# Fitting a helical minibinder around a cysteine loop

Let's begin with a cysteine. It sits just ahead of a proline, in a loop of our target, a SirA family protein from Alphaproteobacteria. The helices around it offer a mixture of hydrophobic and charged side chains.

Here is the target: MQDSHDIVTTLDLTGLKCPLPVLKARRAVKAMADQGETGVIAVLADDPAAPLDFQHFCDTSGLALLRNDAEGGVFTLHIEVRADSLQGN

And here is our starting design, an 86-residue minibinder: SPKLRMAKTMTIDEARFIFNIVRYGARMARTSREKELALEAARNNADLFRLGLKHNRRLSRGEKRRLRRYIRGLERIIRDLERALQ

Structure prediction before any mutation:
Amino acid sequence: MQDSHDIVTTLDLTGLKCPLPVLKARRAVKAMADQGETGVIAVLADDPAAPLDFQHFCDTSGLALLRNDAEGGVFTLHIEVRADSLQGN
Amino acid sequence: SPKLRMAKTMTIDEARFIFNIVRYGARMARTSREKELALEAARNNADLFRLGLKHNRRLSRGEKRRLRRYIRGLERIIRDLERALQ
Repeated sequence: MQDSHDIVTTLDLTGLKCPLPVLKARRAVKAMADQGETGVIAVLADDPAAPLDFQHFCDTSGLALLRNDAEGGVFTLHIEVRADSLQGN
Repeated sequence: SPKLRMAKTMTIDEARFIFNIVRYGARMARTSREKELALEAARNNADLFRLGLKHNRRLSRGEKRRLRRYIRGLERIIRDLERALQ
């Protein structure tokens, strides 16, 4: 009954500008996948570029971006991580 | 600073990764807003990579040559976007 979309970790990347949020998020995705874990990494960011940057990251990496919402100048992004995420690194 | 810390620890594979995202975003940009965001991304990454050249002691001489090629690629992307936004 557990959803593979459970949030495993939340990264508060507010205050950071491109490309720092994406690089930090990629490091977290890779670490999680390397450990064989699945689930969601939640990201908080306030760089106006973050929604587009994270869409591009997920598109080019074959990752699912499950949430991309804004409230009060803060974006919430959910990245699905599977054991084969970022394979070949 | 977080930018300097990232520059000091960034691997060449990470530099290639973010360069490819910036290039992808520049190619996909259609609206003026998207092009402005892509331009900002290219400028910020060029700054980050230049800091890497100066401060990153983990990169080999060959990896620094690759990083310089990425910087030249970002500079071309910047010039193309600046021209498109005029």

Every structure and every verdict on binding here is a prediction, with no experiment behind it.

The binder's first helix lies against target L16, L20, L23 and R27. Its second runs from target R27 across to F57 and H56, and its third covers target C18, P19 and A49. We compare each variant with the incumbent, the highest-ranked design up to that point.

## E14D

From what the model says, E14D likely diminishes binding. The glutamate, on binder helix 2, lies along target R27 and forms a salt bridge with it. Aspartate keeps that bridge but rests against target L23 instead. Although binder D13 gains a salt bridge to target R26, binder T9 and N44 lose their hydrogen bonds to the target. Reach may matter as well as charge, and we keep E14.

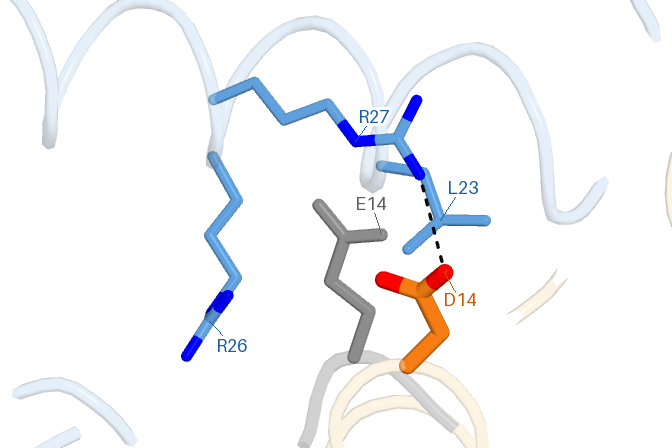
E14D beside target L23, R26 and R27, with the old side chain in gray, the new one in orange and target residues in blue. In every panel, a dashed line is a polar contact in that particular model; the text goes by what most predictions agree on, which may be fewer bonds.

## I21D

When I21D is modeled, the complex is destabilized. The isoleucine, also on helix 2, leans on target F57, whereas aspartate only grazes target H56, F57 and T60. A plausible cost is a charge partly shielded from water without a good partner. The starting design stays.

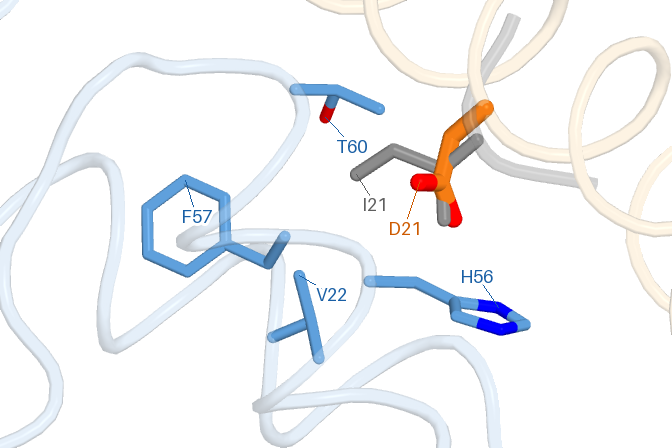
I21D with target V22, H56, F57 and T60.

## I21L/A41M

I21L/A41M is predicted to strengthen binding. Leucine shifts position 21 from target F57 to H56. On helix 3, alanine hardly reaches target C18, while methionine settles against both C18 and D53, and binder N44 also closes on the cysteine. Filling that space is an appealing explanation, but the substitutions arrive together, so we can't divide the credit. Both go into the new incumbent.

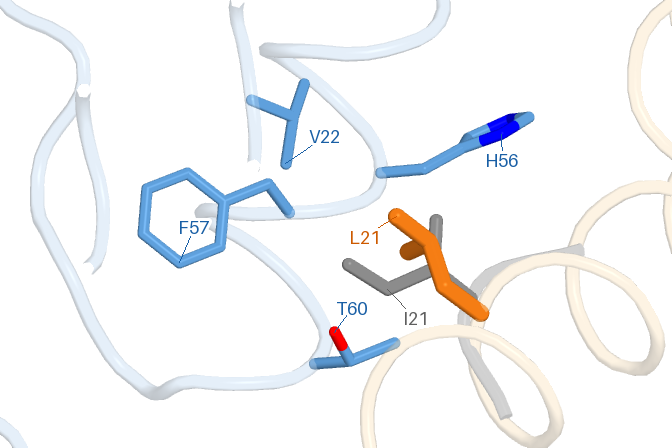
I21L with target V22, H56, F57 and T60.

## F17L/Y24V

The model says F17L/Y24V likely diminishes binding a great deal. On helix 2, F17 spreads across target V22, L23, R26 and F57, and leucine retains only R26 and F57. Valine at 24 keeps target H56 but gives up T60. Shrinking both aromatic side chains probably leaves too much surface uncovered, though either could dominate. We take neither.

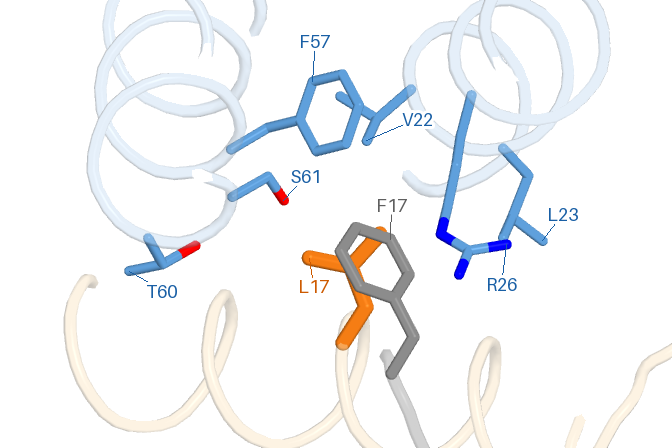
F17L among target V22, L23, R26 and F57.

## G25Y

With G25Y modeled, the complex is strongly destabilized. This helix 2 glycine merely brushes target H56. Tyrosine contacts target L52 and hydrogen-bonds to D53 and to the backbone of both, which sounds attractive. But binder Y24 loses target T60, binder L37 loses target A49, and binder N44 loses its hydrogen bond. Perhaps the ring wedges the neighboring surfaces apart. Glycine stays.

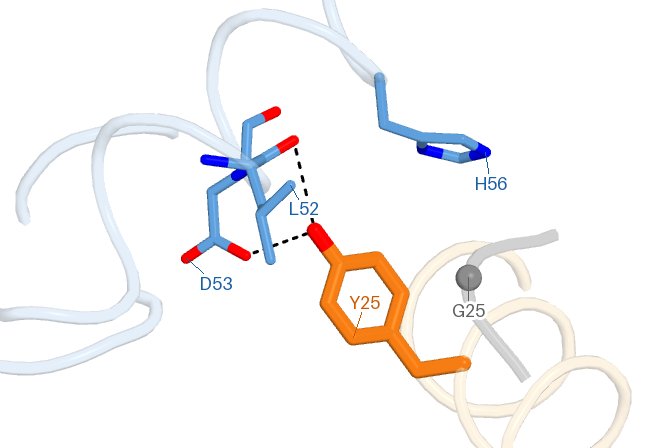
G25Y with target L52, D53 and H56.

## L21S

L21S leaves predicted binding about unchanged. Serine gives up leucine's contact with target H56, while binder Y24 gains a hydrogen bond to target D59, possibly in compensation. A small neutral residue is tolerated, then, which suggests that aspartate's trouble here is its charge. The incumbent keeps leucine.

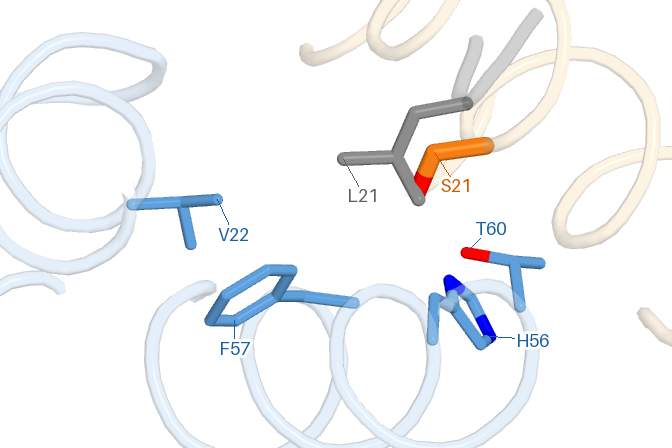
L21S near target V22, H56, F57 and T60.

## L48F

According to the model, L48F likely has little effect on binding. On helix 3, leucine rests on target P19, and phenylalanine extends to L23 as well. Meanwhile, binder N44 loses both its packing and its hydrogen bond with target C18. Gain and loss may cancel, and we stay with L48.

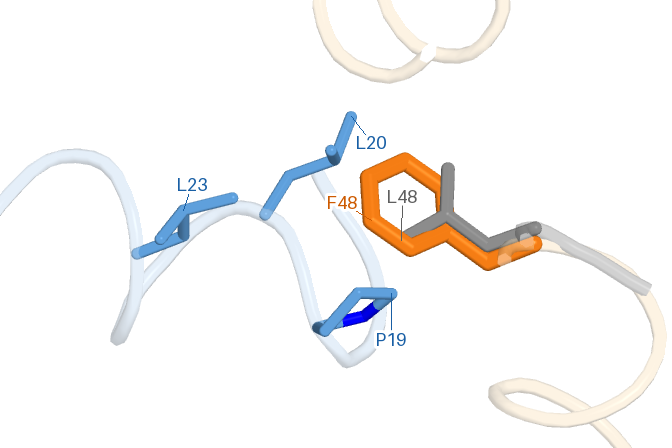
L48F beside target P19, L20 and L23.

## M6W/R33I

When M6W/R33I is modeled, the complex is essentially unaffected. Tryptophan on helix 1 meets target L20, L23 and R27, just as methionine does. On helix 3, arginine only skims target P48, and isoleucine finds no lasting partner. Neither side chain reaches anything new, and neither is carried forward.

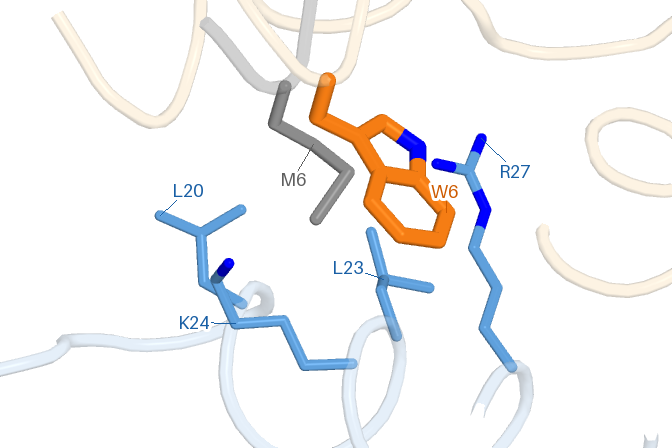
M6W with target L20, L23, K24 and R27.

## M10Q/Y24H

M10Q/Y24H is expected to weaken binding. Position 10, in a binder loop, stays on the fringe of target R27, and histidine at 24 touches target H56 and T60 as tyrosine does. The contacts don't explain this loss. The incumbent stands.

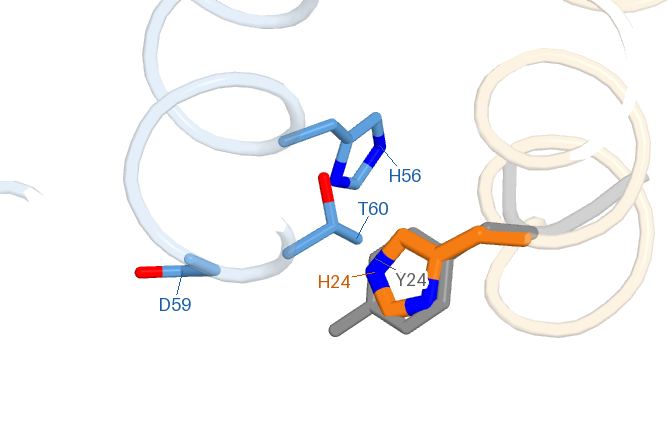
Y24H with target H56, D59 and T60.

## E40Y

From what the model says, E40Y likely enhances binding. On helix 3, glutamate forms a salt bridge with target K17. Tyrosine trades it for packing against target C18, D47 and A49, plus a hydrogen bond to D47. Next door, binder M41 now reaches target A49 and L52. A ring with a polar tip seems well suited to this partly nonpolar, partly acidic patch. Y40 joins L21 and M41 in the incumbent.

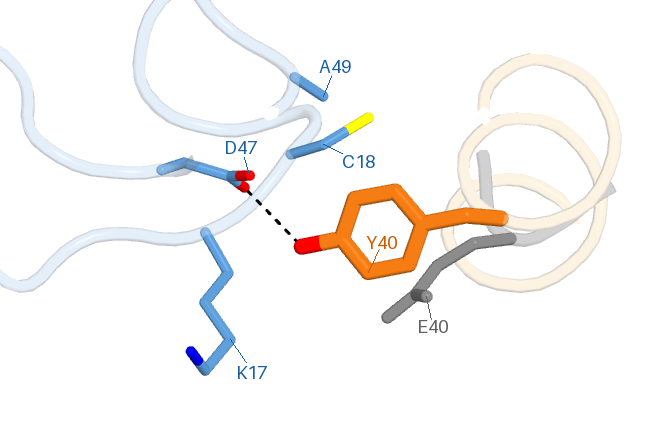
E40Y among target K17, C18, D47 and A49.

## S32R

The modeled complex is much the same with S32R. Neither serine nor arginine at this helix 3 position stays in touch with the target, which presumably explains the indifference. We keep serine.

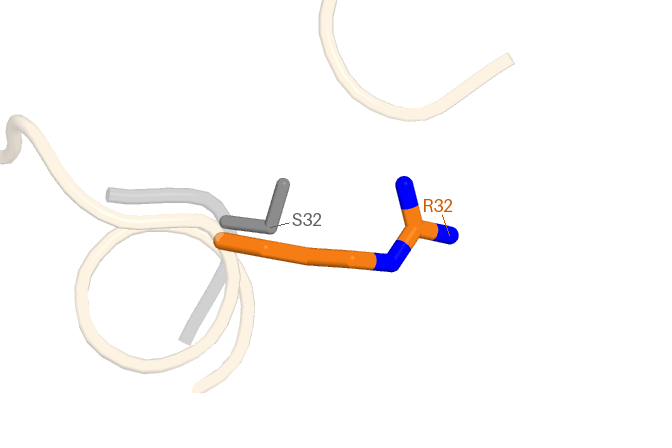
S32R, with no target residue close enough to draw.

## Y40F

Y40F weakens predicted binding. Here we remove just the hydroxyl, and with it go the hydrogen bond to target D47 and the packing against C18 and D47. The ring retains only target A49, and binder M41 slips off target L52. The hydroxyl, we can infer, helps seat the whole ring. Tyrosine stays.

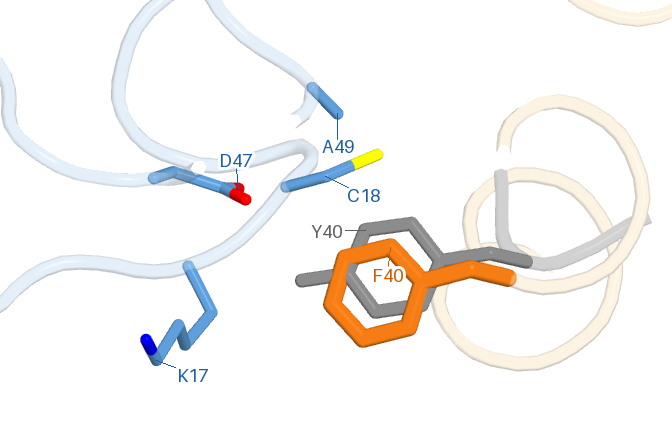
Y40F with target K17, C18, D47 and A49.

## E14D/L48I

The model suggests that E14D/L48I diminishes binding. The direct partners are unchanged: target L23 and R27 for position 14, and target P19 for 48. Yet binder helix 1 loses contacts with target L16 and R27, and binder R16 approaches the like-charged target R26. Binder T9's hydrogen bond disappears, as with E14D alone, so aspartate is the likelier cause, though isoleucine may contribute. Neither is kept.

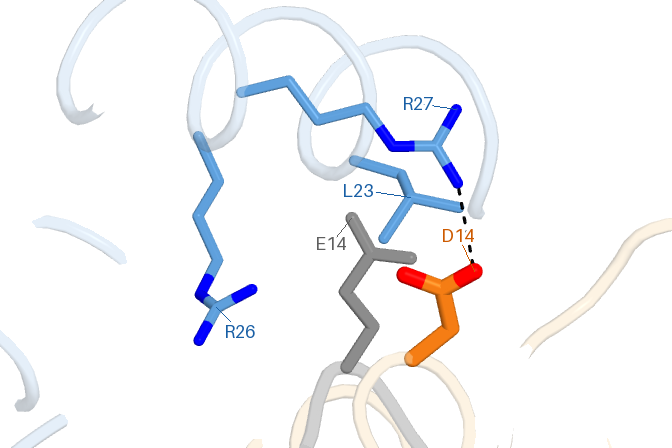
E14D beside target L23, R26 and R27.

## N44Y

When N44Y is modeled, the complex is severely destabilized. This helix 3 asparagine nestles against target C18 and hydrogen-bonds to its backbone. Tyrosine lies on target P19 instead, and binder Y40 and L37 lose their holds on target D47 and L52, respectively. Remember that L48F sheds the asparagine's hydrogen bond at no evident cost, so the wider disruption probably matters here. We keep N44.

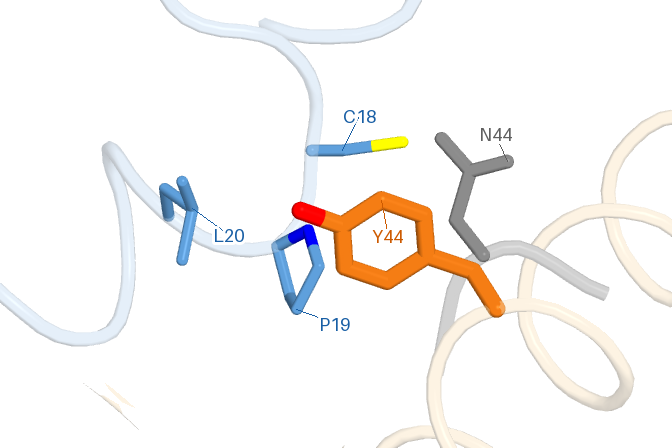
N44Y with target C18, P19 and L20.

## F17D

F17D leaves computed binding roughly unchanged. The ring's contacts with target V22, R26 and F57 give way to a salt bridge with R26, which binder E14 now touches too. Pairing with that arginine may repay the lost hydrophobic contact. The incumbent retains F17.

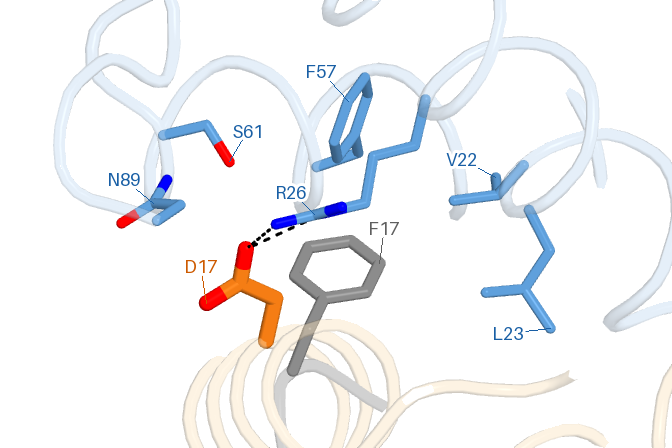
F17D among target V22, L23, R26 and F57.

## M41Y

By the model's account, M41Y likely diminishes binding. Methionine touches target C18, A49, L52 and D53. Tyrosine keeps C18 and D53 and adds P19, but abandons A49 and L52. A flexible chain apparently follows this surface better than a rigid ring, and methionine stays.

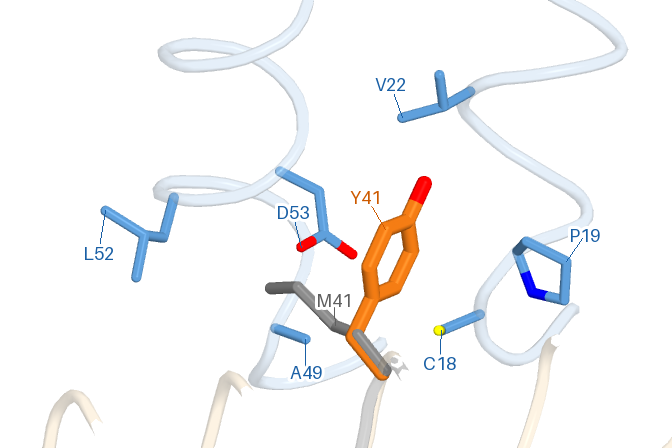
M41Y with target C18, P19, A49, L52 and D53.

## F17L/Y40E

Modeling F17L/Y40E gives a greatly destabilized complex. Leucine holds target F57 but loses V22 and R26, with no salt bridge in exchange. Glutamate at 40 surrenders target C18, D47 and A49 and finds no stable partner. Undoing E40Y plausibly explains part of the drop, but leucine's share isn't isolated. Both substitutions are set aside.

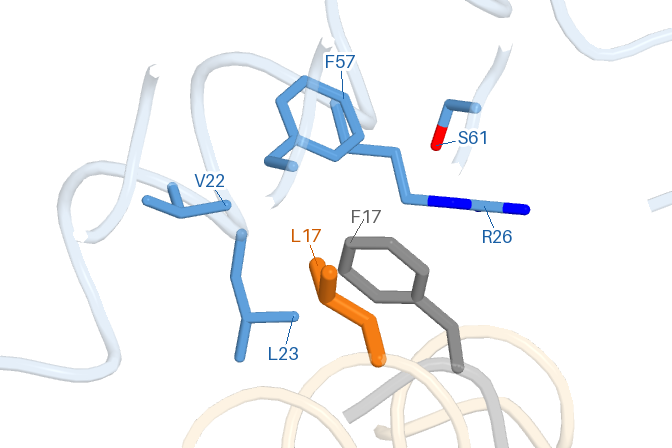
F17L near target V22, L23, R26 and F57.

## K3M

K3M is predicted to leave binding about where it is. On helix 1, lysine scarcely meets target L20, while methionine lies against target P19. That added contact seems too peripheral to matter, so lysine remains.

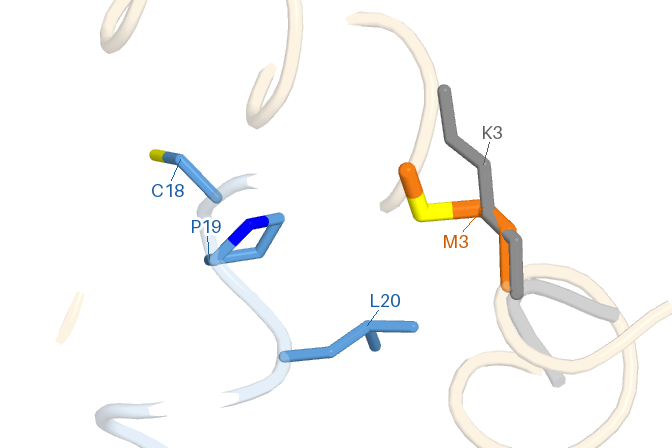
K3M beside target C18, P19 and L20.

## I21L/E40Y/A41M and what the target asks for

The best design of the series carries I21L/E40Y/A41M. It ranks far above the start in predicted binding, and its interface is modeled with confidence.

Here is its sequence: SPKLRMAKTMTIDEARFIFNLVRYGARMARTSREKELALYMARNNADLFRLGLKHNRRLSRGEKRRLRRYIRGLERIIRDLERALQ

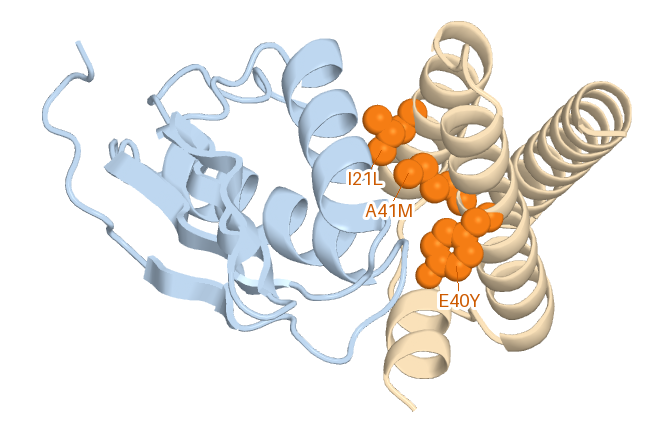
The whole complex, with the target in pale blue, the binder in pale orange and the I21L/E40Y/A41M side chains as orange spheres.

So what do the predictions favor? Come back to the cysteine, target C18, and the binder's third helix around it. They favor tyrosine at 40, with a hydroxyl for target D47, and flexible methionine at 41, stretching toward target A49 and L52. At 44 they favor a compact asparagine that meets the cysteine's backbone, while either leucine or phenylalanine at 48 can cover target P19.

On the second helix, they favor glutamate over aspartate at 14, facing target R27. Position 17 can offer either a broad ring or an acid for target R26. Position 21 accepts leucine or serine, and tyrosine is the safest choice at 24, although its replacements appear only alongside other substitutions. On the first helix, methionine or tryptophan at 6 covers target L20 and L23.

The predictions argue against aspartate at 21, against losing the hydroxyl at 40, against shrinking 17 and 24 together, and against tyrosine at 25, 41 or 44. On this target, they tend to reward a larger side chain only when its neighbors can keep their own contacts.